# A helical minibinder against a PaaI family thioesterase

A valine on a beta strand lies in the middle of this site on a bacterial PaaI family thioesterase, with a proline-rich loop to one side and charged residues to the other. A 63-residue minibinder lays two helices across it. Every structure and binding effect described here is computed, and none is measured.

Target sequence: MLAKMLRGEAPPPPIAQTLGFVWTVVEPGRAVCEMEAAPRLGNLVGALHGGVLCTLADAAMGAAHAAMLADGESNTTVELKINFLRPVQKGRLRAVATVLKQGRSLAYAECEVQDQDQELVAKVSGTFIVLRGPAPGPDLGADRS

Starting binder: SREALRLLQEQLRGYQRRLREIIREGGPDAPELIPSYRNYIAFLQRHIRAAKRRVAAEAAAAQ

Predicted structure:
């Protein structure tokens, strides 16, 4: 999935398209997403909405973790926490993600969101889980399948 | 950096190739997919231009 997207062989992820972010680094345990802060993404006072920063960081951490996984494995976010440290109104943003620990099923990652002057805009941490194999279909009936 | 530029260019080439295929083949999803691909290609091109400027500035500073 991730590798196909990075080769342009899968459709652009809808959220990346909506927010206008791209992946500039993807390697096992490390990734960078970049975007331009734009007025259409601002709050009522013109600062970039905090949810946009959260989404950018989640995309970077998710790719950093996904790049460590074997064929047939995928991942999803379990939780994340973001501290908003500096308002952003315009300019280039970089979300720099690193996986700090990979257990059997759970990974812990951190992400720094930086502005064009490399000043820290937000600090993020997250927990990701590895998904393995085909999920069995729901069998919620009384039948013993 | 040059690594960022390479990854962006690889993505751009893939999306441009895929867009050409979608236009050629058509199909029920083409009217929605074509603008989607064009929009993301535009984002990639802007980021590539910025990355090229950074690479050029790095090279000048090293002289």
């Amino acid at each position: 999935m991730l590798a196909k997207m990075l080769r342009g062989e899968a459709p652009p992820p809808p959220i990346a398209q909506t927010l206008g972010f791209v992946w500039t680094v993807v390697e096992p345990g490390r990734a960078v997403c970049e975007m331009e802060a734009a007025p259409r993404l601002g709050n009522l006072v013109g600062a970039l909405h905090g949810g946009v920063l959260c989404t950018l960081a989640d995309a970077a951490m998710g790719a950093a973790h996904a790049a460590m996984l074997a064929d047939g494995e995928s991942n999803t976010t379990v939780e994340l926490k973001i501290n908003f440290l500096r308002p952003v109104q315009k300019g280039r943003l970089r979300a720099v993600a690193t996986v700090l620990k990979q257990g059997r099923s759970l990974a812990y990652a951190e992400c720094e969101v930086q502005d064009q002057d490399q000043e820290l805009v937000a600090k993020v941490s997250g927990t990701f889980i590895v998904l393995r194999g085909p999920a069995p279909g729901p069998d919620l009936g009384a039948d013993r399948s | 950096s040059r690594e960022a530029l390479r990854l962006l260019q690889e993505q751009l080439r893939g999306y441009q190739r895929r867009l050409r295929e979608i236009i050629r083949e058509g199909g029920p999803d083409a009217p929605e997919l074509i603008p989607s691909y064009r929009n993301y290609i535009a984002f990639l091109q802007r980021h590539i231009r910025a990355a090229k400027r950074r690479v050029a500035a790095e090279a000048a500073a090293a002289q």

Each variant is compared with the parent sequence, meaning the best design up to that point. Mutations are always in the binder.

## Helix 2 and the surface around target V22

The first variant, A42K, ranks level with the parent sequence, so alanine stays. Neither side chain makes steady contact with the target from this position on helix 2, which probably leaves the added charge with little to act on.

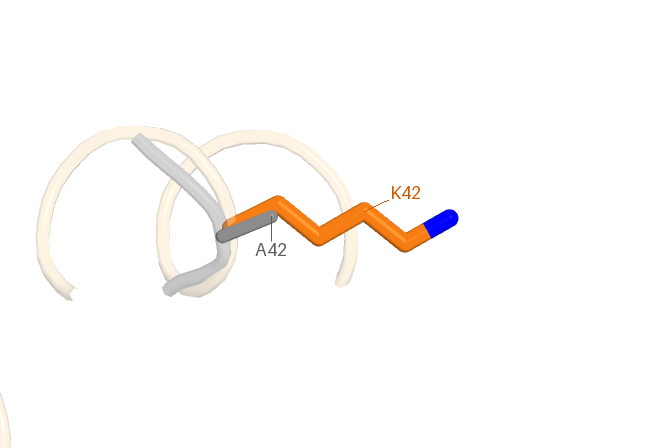
A42K, with the old side chain gray and the new one orange; target residues, blue in close-ups, are too distant to be drawn here. Only one of the repeated predictions is pictured each time, with dashes for its possible hydrogen bonds; the text goes by what most predictions agree on, which may be fewer bonds.

H47Y is predicted to bind far worse and is dropped. The binder's histidine rests against target V22, E34 and M35. Tyrosine keeps V22 and forms a hydrogen bond to E34, but leaves M35. Its neighbours also rearrange: binder Y40 loses target V22, while binder F43 trades target Q17 for V22. The larger ring may fit poorly here, disturbing more than its new hydrogen bond repays.

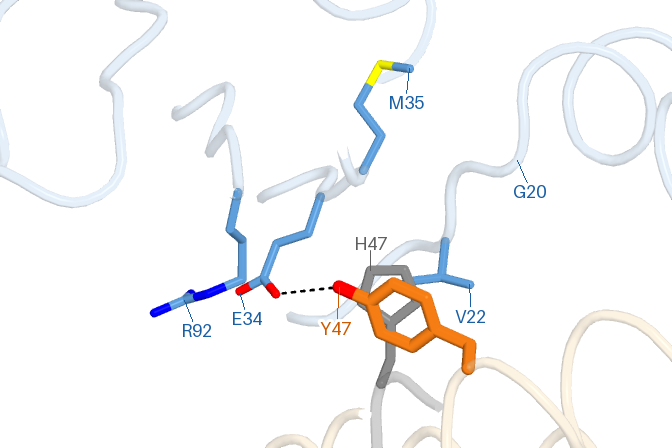
H47Y beside target G20, V22, E34, M35 and R92.

With R54Y, the design ranks lower, and arginine is retained. Near the end of helix 2, binder R54 forms a salt bridge with target E34 and lies against target R92, despite their shared positive charge. Tyrosine holds no steady contact with either. The lost salt bridge is a tempting explanation, but one substitution cannot separate the cost of removing arginine from that of adding tyrosine.

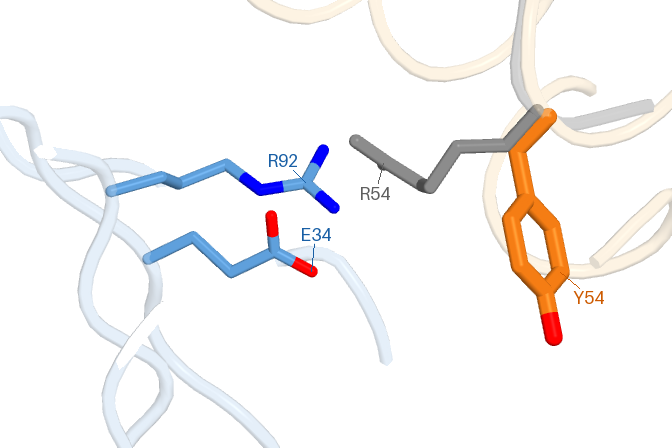
R54Y with target E34 and R92.

L44Q ranks far lower and is set aside. Binder L44 sits against target V22, a pairing of two hydrophobic side chains, whereas glutamine only grazes the valine. Binder H47 gains hydrogen bonds to the target, but on helix 1, binder Q11 and Y15 lose theirs to the target backbone. A polar amide in this nonpolar spot seems to unsettle how both helices sit.

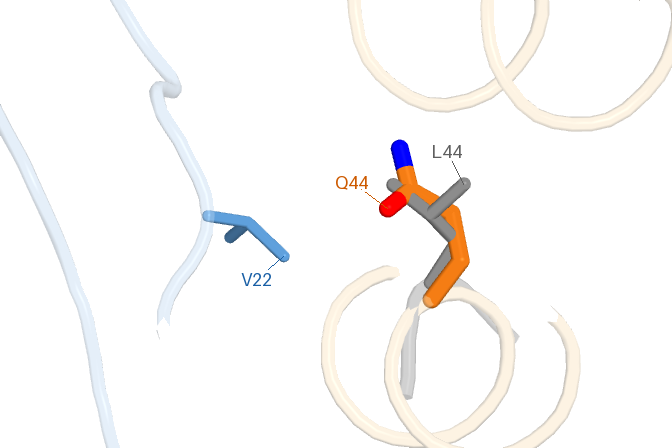
L44Q opposite target V22.

Y37F is predicted to bind worse, so tyrosine remains. Binder Y37 covers P11 and P12 in the target loop, where proline rings offer a good surface for an aromatic side chain. Phenylalanine, which lacks only the hydroxyl, keeps P11 and loses P12. The hydroxyl may help position the ring, although it shows no hydrogen bond to the target in this parent sequence.

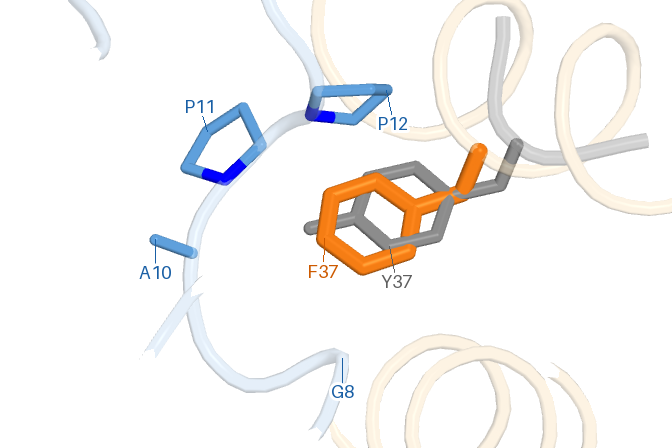
Y37F near target G8, A10, P11 and P12.

F43Q is predicted to bind better and becomes the parent sequence. The binder's phenylalanine lies against target Q17 and G20. Glutamine stays against G20 and forms hydrogen bonds to the backbone of target A16 and F21. Nearby, binder Y40 gives up target A16 and its own bond to F21 while reaching P13. New hydrogen bonds also join binder N39 to target Q17 and binder H47 to the backbone of target G20. This patch offers polar backbone groups, which an amide can pair with and a phenyl ring can merely cover, and that probably underlies the gain.

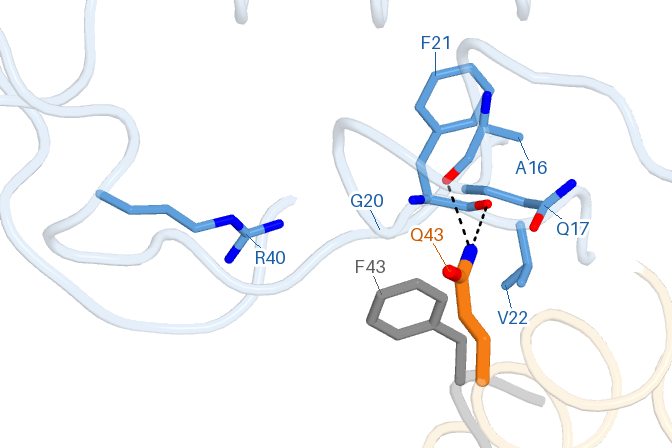
F43Q among target A16, Q17, G20, F21 and V22.

On this new parent sequence, L44F ranks far lower and is discarded. Phenylalanine still touches target V22, as leucine does, but binder Y15 loses its backbone hydrogen bonds to target M5 and A10, and binder Y37 loses target P11. Contacts gained elsewhere do not make up the difference. Taken with L44Q, this suggests that position 44 needs both a nonpolar side chain and something close to leucine's size and shape.

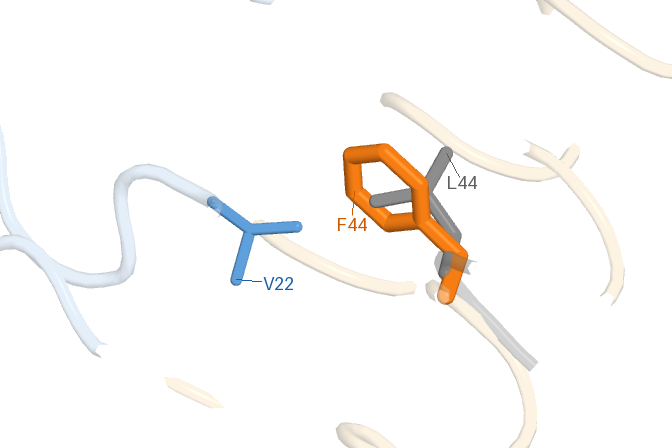
L44F opposite target V22.

## The edges of helix 1 and the proline-rich loop

A4E leaves the ranking essentially unchanged and is not carried forward. Alanine, near the start of helix 1, touches target T24. Glutamate keeps that contact, adds a hydrogen bond to T24, reaches target V25 and forms a salt bridge with target R94. The richer contacts do not explain the flat result, though polar pairs at the rim of an interface often gain little because water competes for both partners.

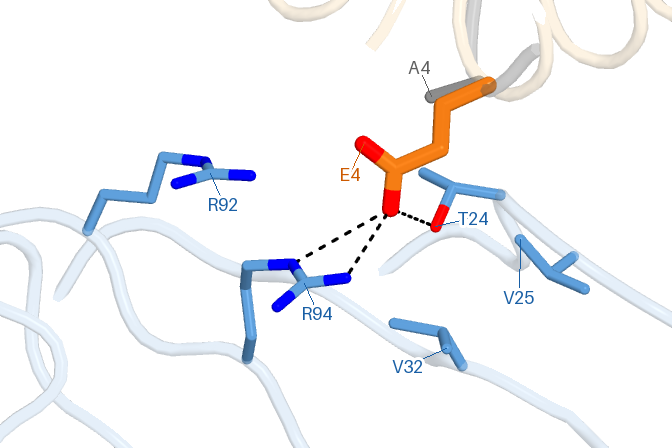
A4E with target T24, V25, V32, R92 and R94.

R17N is predicted to bind about as well as the parent sequence, which keeps its arginine. Binder R17 forms a salt bridge with E9 in the target loop, and the shorter, neutral asparagine has no lasting target contact. That charge pair appears to contribute little.

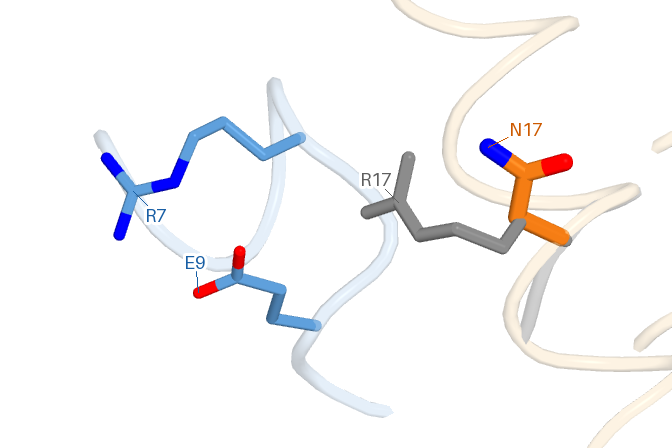
R17N near target R7 and E9.

Y15T also ranks about the same and is not adopted. Binder Y15 forms hydrogen bonds to the backbone of target M5 and A10 and lies against G8 and P12, while threonine just brushes target P11 and P12. The whole binder shifts: its L7 picks up target L6 and W23, and its Y37 loses target P12, among other changes. Gains may offset losses in the new pose, so an unchanged ranking need not mean an unchanged interface.

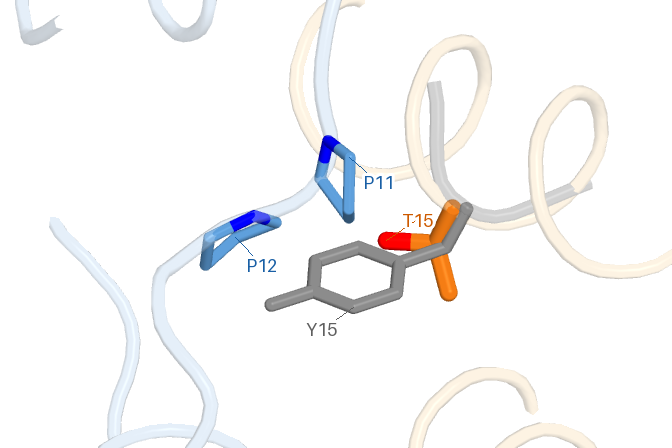
Y15T with target P11 and P12, the old binder laid onto the new pose.

Y40I ranks lower, leaving tyrosine in place. From helix 2, binder Y40 spans target P12, P13, Q17 and V22, linking the loop to the strand. Isoleucine touches target P11, P12 and Q17 but no longer reaches V22, and binder S36 and N39 lose their hydrogen bonds to Q17. The shorter, branched side chain seems unable to bridge the site as the ring does.

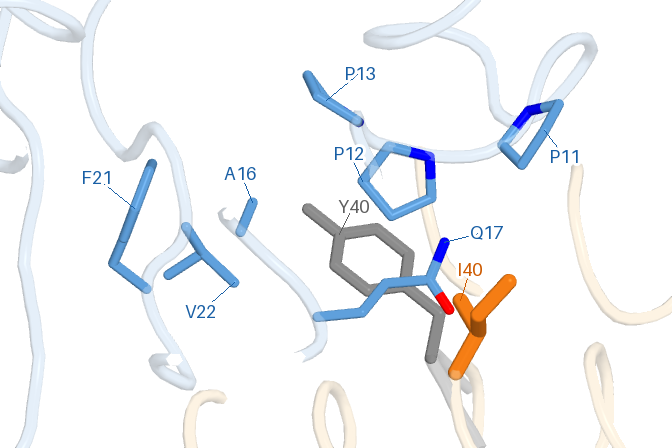
Y40I among target P11, P12, P13, Q17 and V22.

## The strand at target W23 and the flanks of the site

Q11E is predicted to bind worse, and glutamine stays. On helix 1, both side chains touch target L6, but only glutamine forms a hydrogen bond to the backbone of target W23. The two are almost the same shape, so the likely difference is chemical. An amide can donate a hydrogen bond to a backbone carbonyl, while a carboxylate cannot and is also harder to remove from water.

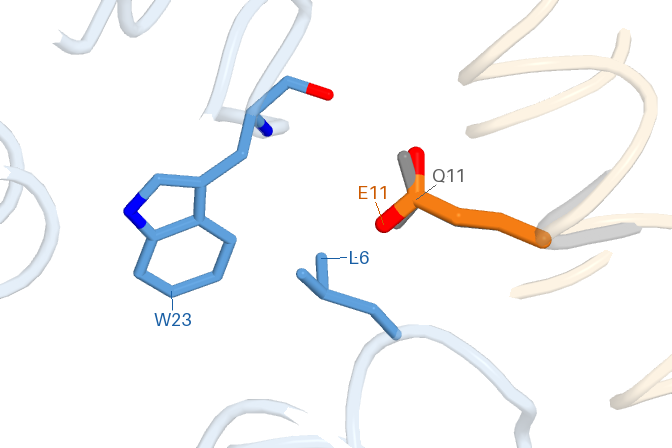
Q11E beside target L6 and W23.

L7F ranks higher and joins F43Q in the parent sequence. Leucine at this helix 1 position touches target T24 and V25. Phenylalanine keeps both and extends to target L6, W23 and V26, so its broad ring plausibly helps by covering more of a largely hydrophobic surface. The loop contacts adjust too: binder R18 meets target G8, binder Y15 loses its bond to target A10, and binder Y37 gains a hydrogen bond to the backbone of G8.

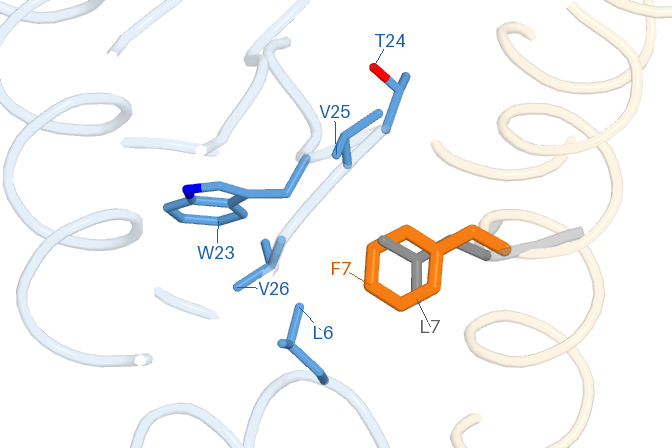
L7F over target L6, W23, T24, V25 and V26.

The G14Q variant ranks lower and is not kept. Glycine, midway along helix 1, makes only glancing contact with target R7 and G8. Glutamine settles against R7, while binder Y15 loses its packing against target M5. Although glutamine generally suits a helix better than glycine, having no side chain here may let the target loop approach more comfortably.

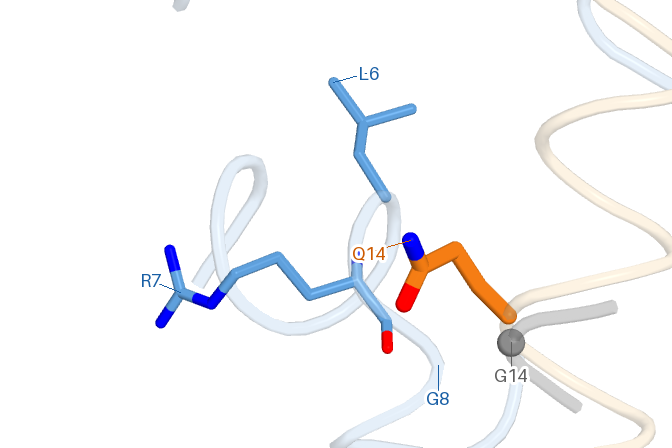
G14Q next to target L6, R7 and G8.

Back on helix 2, R54M makes no appreciable difference to predicted binding, and the parent sequence stands. Like the earlier tyrosine, methionine gives up the salt bridge to target E34 and the contact with target R92. The salt bridge therefore looks dispensable, perhaps because repulsion from R92 offsets it. The contacts do not explain why tyrosine fares worse, and the two variants also come from different parent sequences.

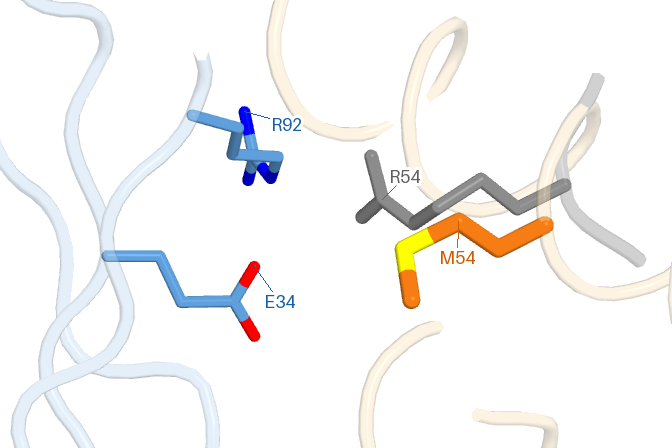
R54M with target E34 and R92.

F7H is predicted to bind worse, so phenylalanine is retained. Histidine loses target L6 and W23 and only skims T24, V25 and V26. Aromatic character alone is apparently not enough, as this smaller, more polar ring covers the patch poorly.

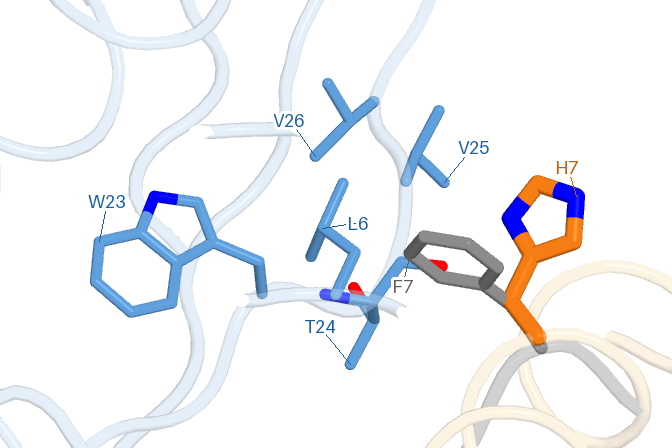
F7H over target L6, W23, T24, V25 and V26.

F7Q ranks lower as well and is dropped. Glutamine touches target V25 and forms a hydrogen bond to the backbone of V26, but gives up phenylalanine's contacts with target L6, W23 and T24. The same substitution that helps at binder position 43 thus hurts here, probably because this surface rewards hydrophobic coverage more than an added hydrogen bond.

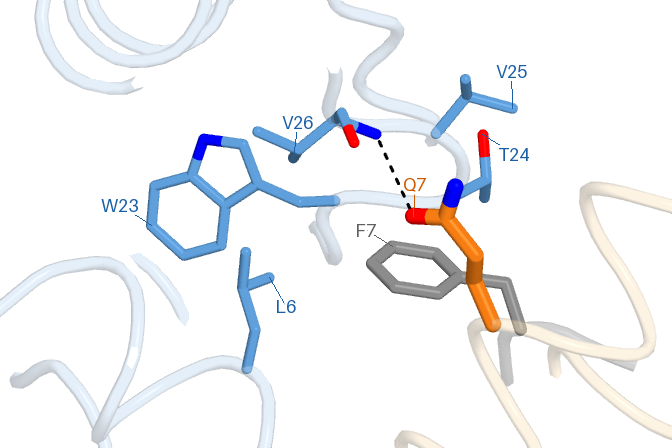
F7Q with target L6, W23, T24, V25 and V26.

## The whole interface

The best design is L7F+F43Q. It is predicted to bind far better than the starting binder, and its interface is modelled with confidence.

Final binder: SREALRFLQEQLRGYQRRLREIIREGGPDAPELIPSYRNYIAQLQRHIRAAKRRVAAEAAAAQ

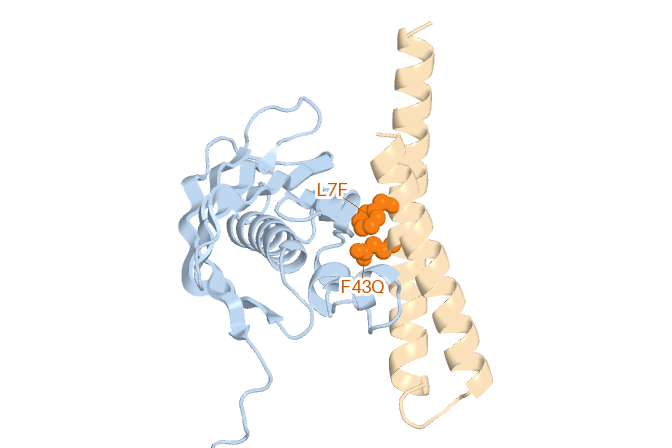
The final complex, with the target pale blue, the binder pale orange and the side chains changed by L7F+F43Q as orange spheres.

The predictions favor a binder that fits closely around target V22, with leucine at position 44 and histidine at 47. The largest penalties come from disturbing this centre, whether with a polar amide or a bulky ring at 44 or with tyrosine at 47. On either side, they favor aromatic binder residues: phenylalanine at 7 over the target's L6 and W23 to V26 patch, and tyrosines at 37 and 40 against its prolines. Where the target presents backbone, at A16, F21 and W23, glutamines at binder positions 43 and 11 are the preferred partners among those tried.

The predictions argue against polar replacements at binder position 7, a carboxylate at 11, filling the space at G14 with glutamine, trimming Y37 or Y40, and tyrosine at 54. Binder positions 4, 17 and 42 tolerate the changes tried, as do 54 with methionine and 15 with threonine, the latter through a shifted pose. Adding or removing a salt bridge at the rim need not change predicted binding, and the gains appear to come from matching each side chain to the surface directly beneath it.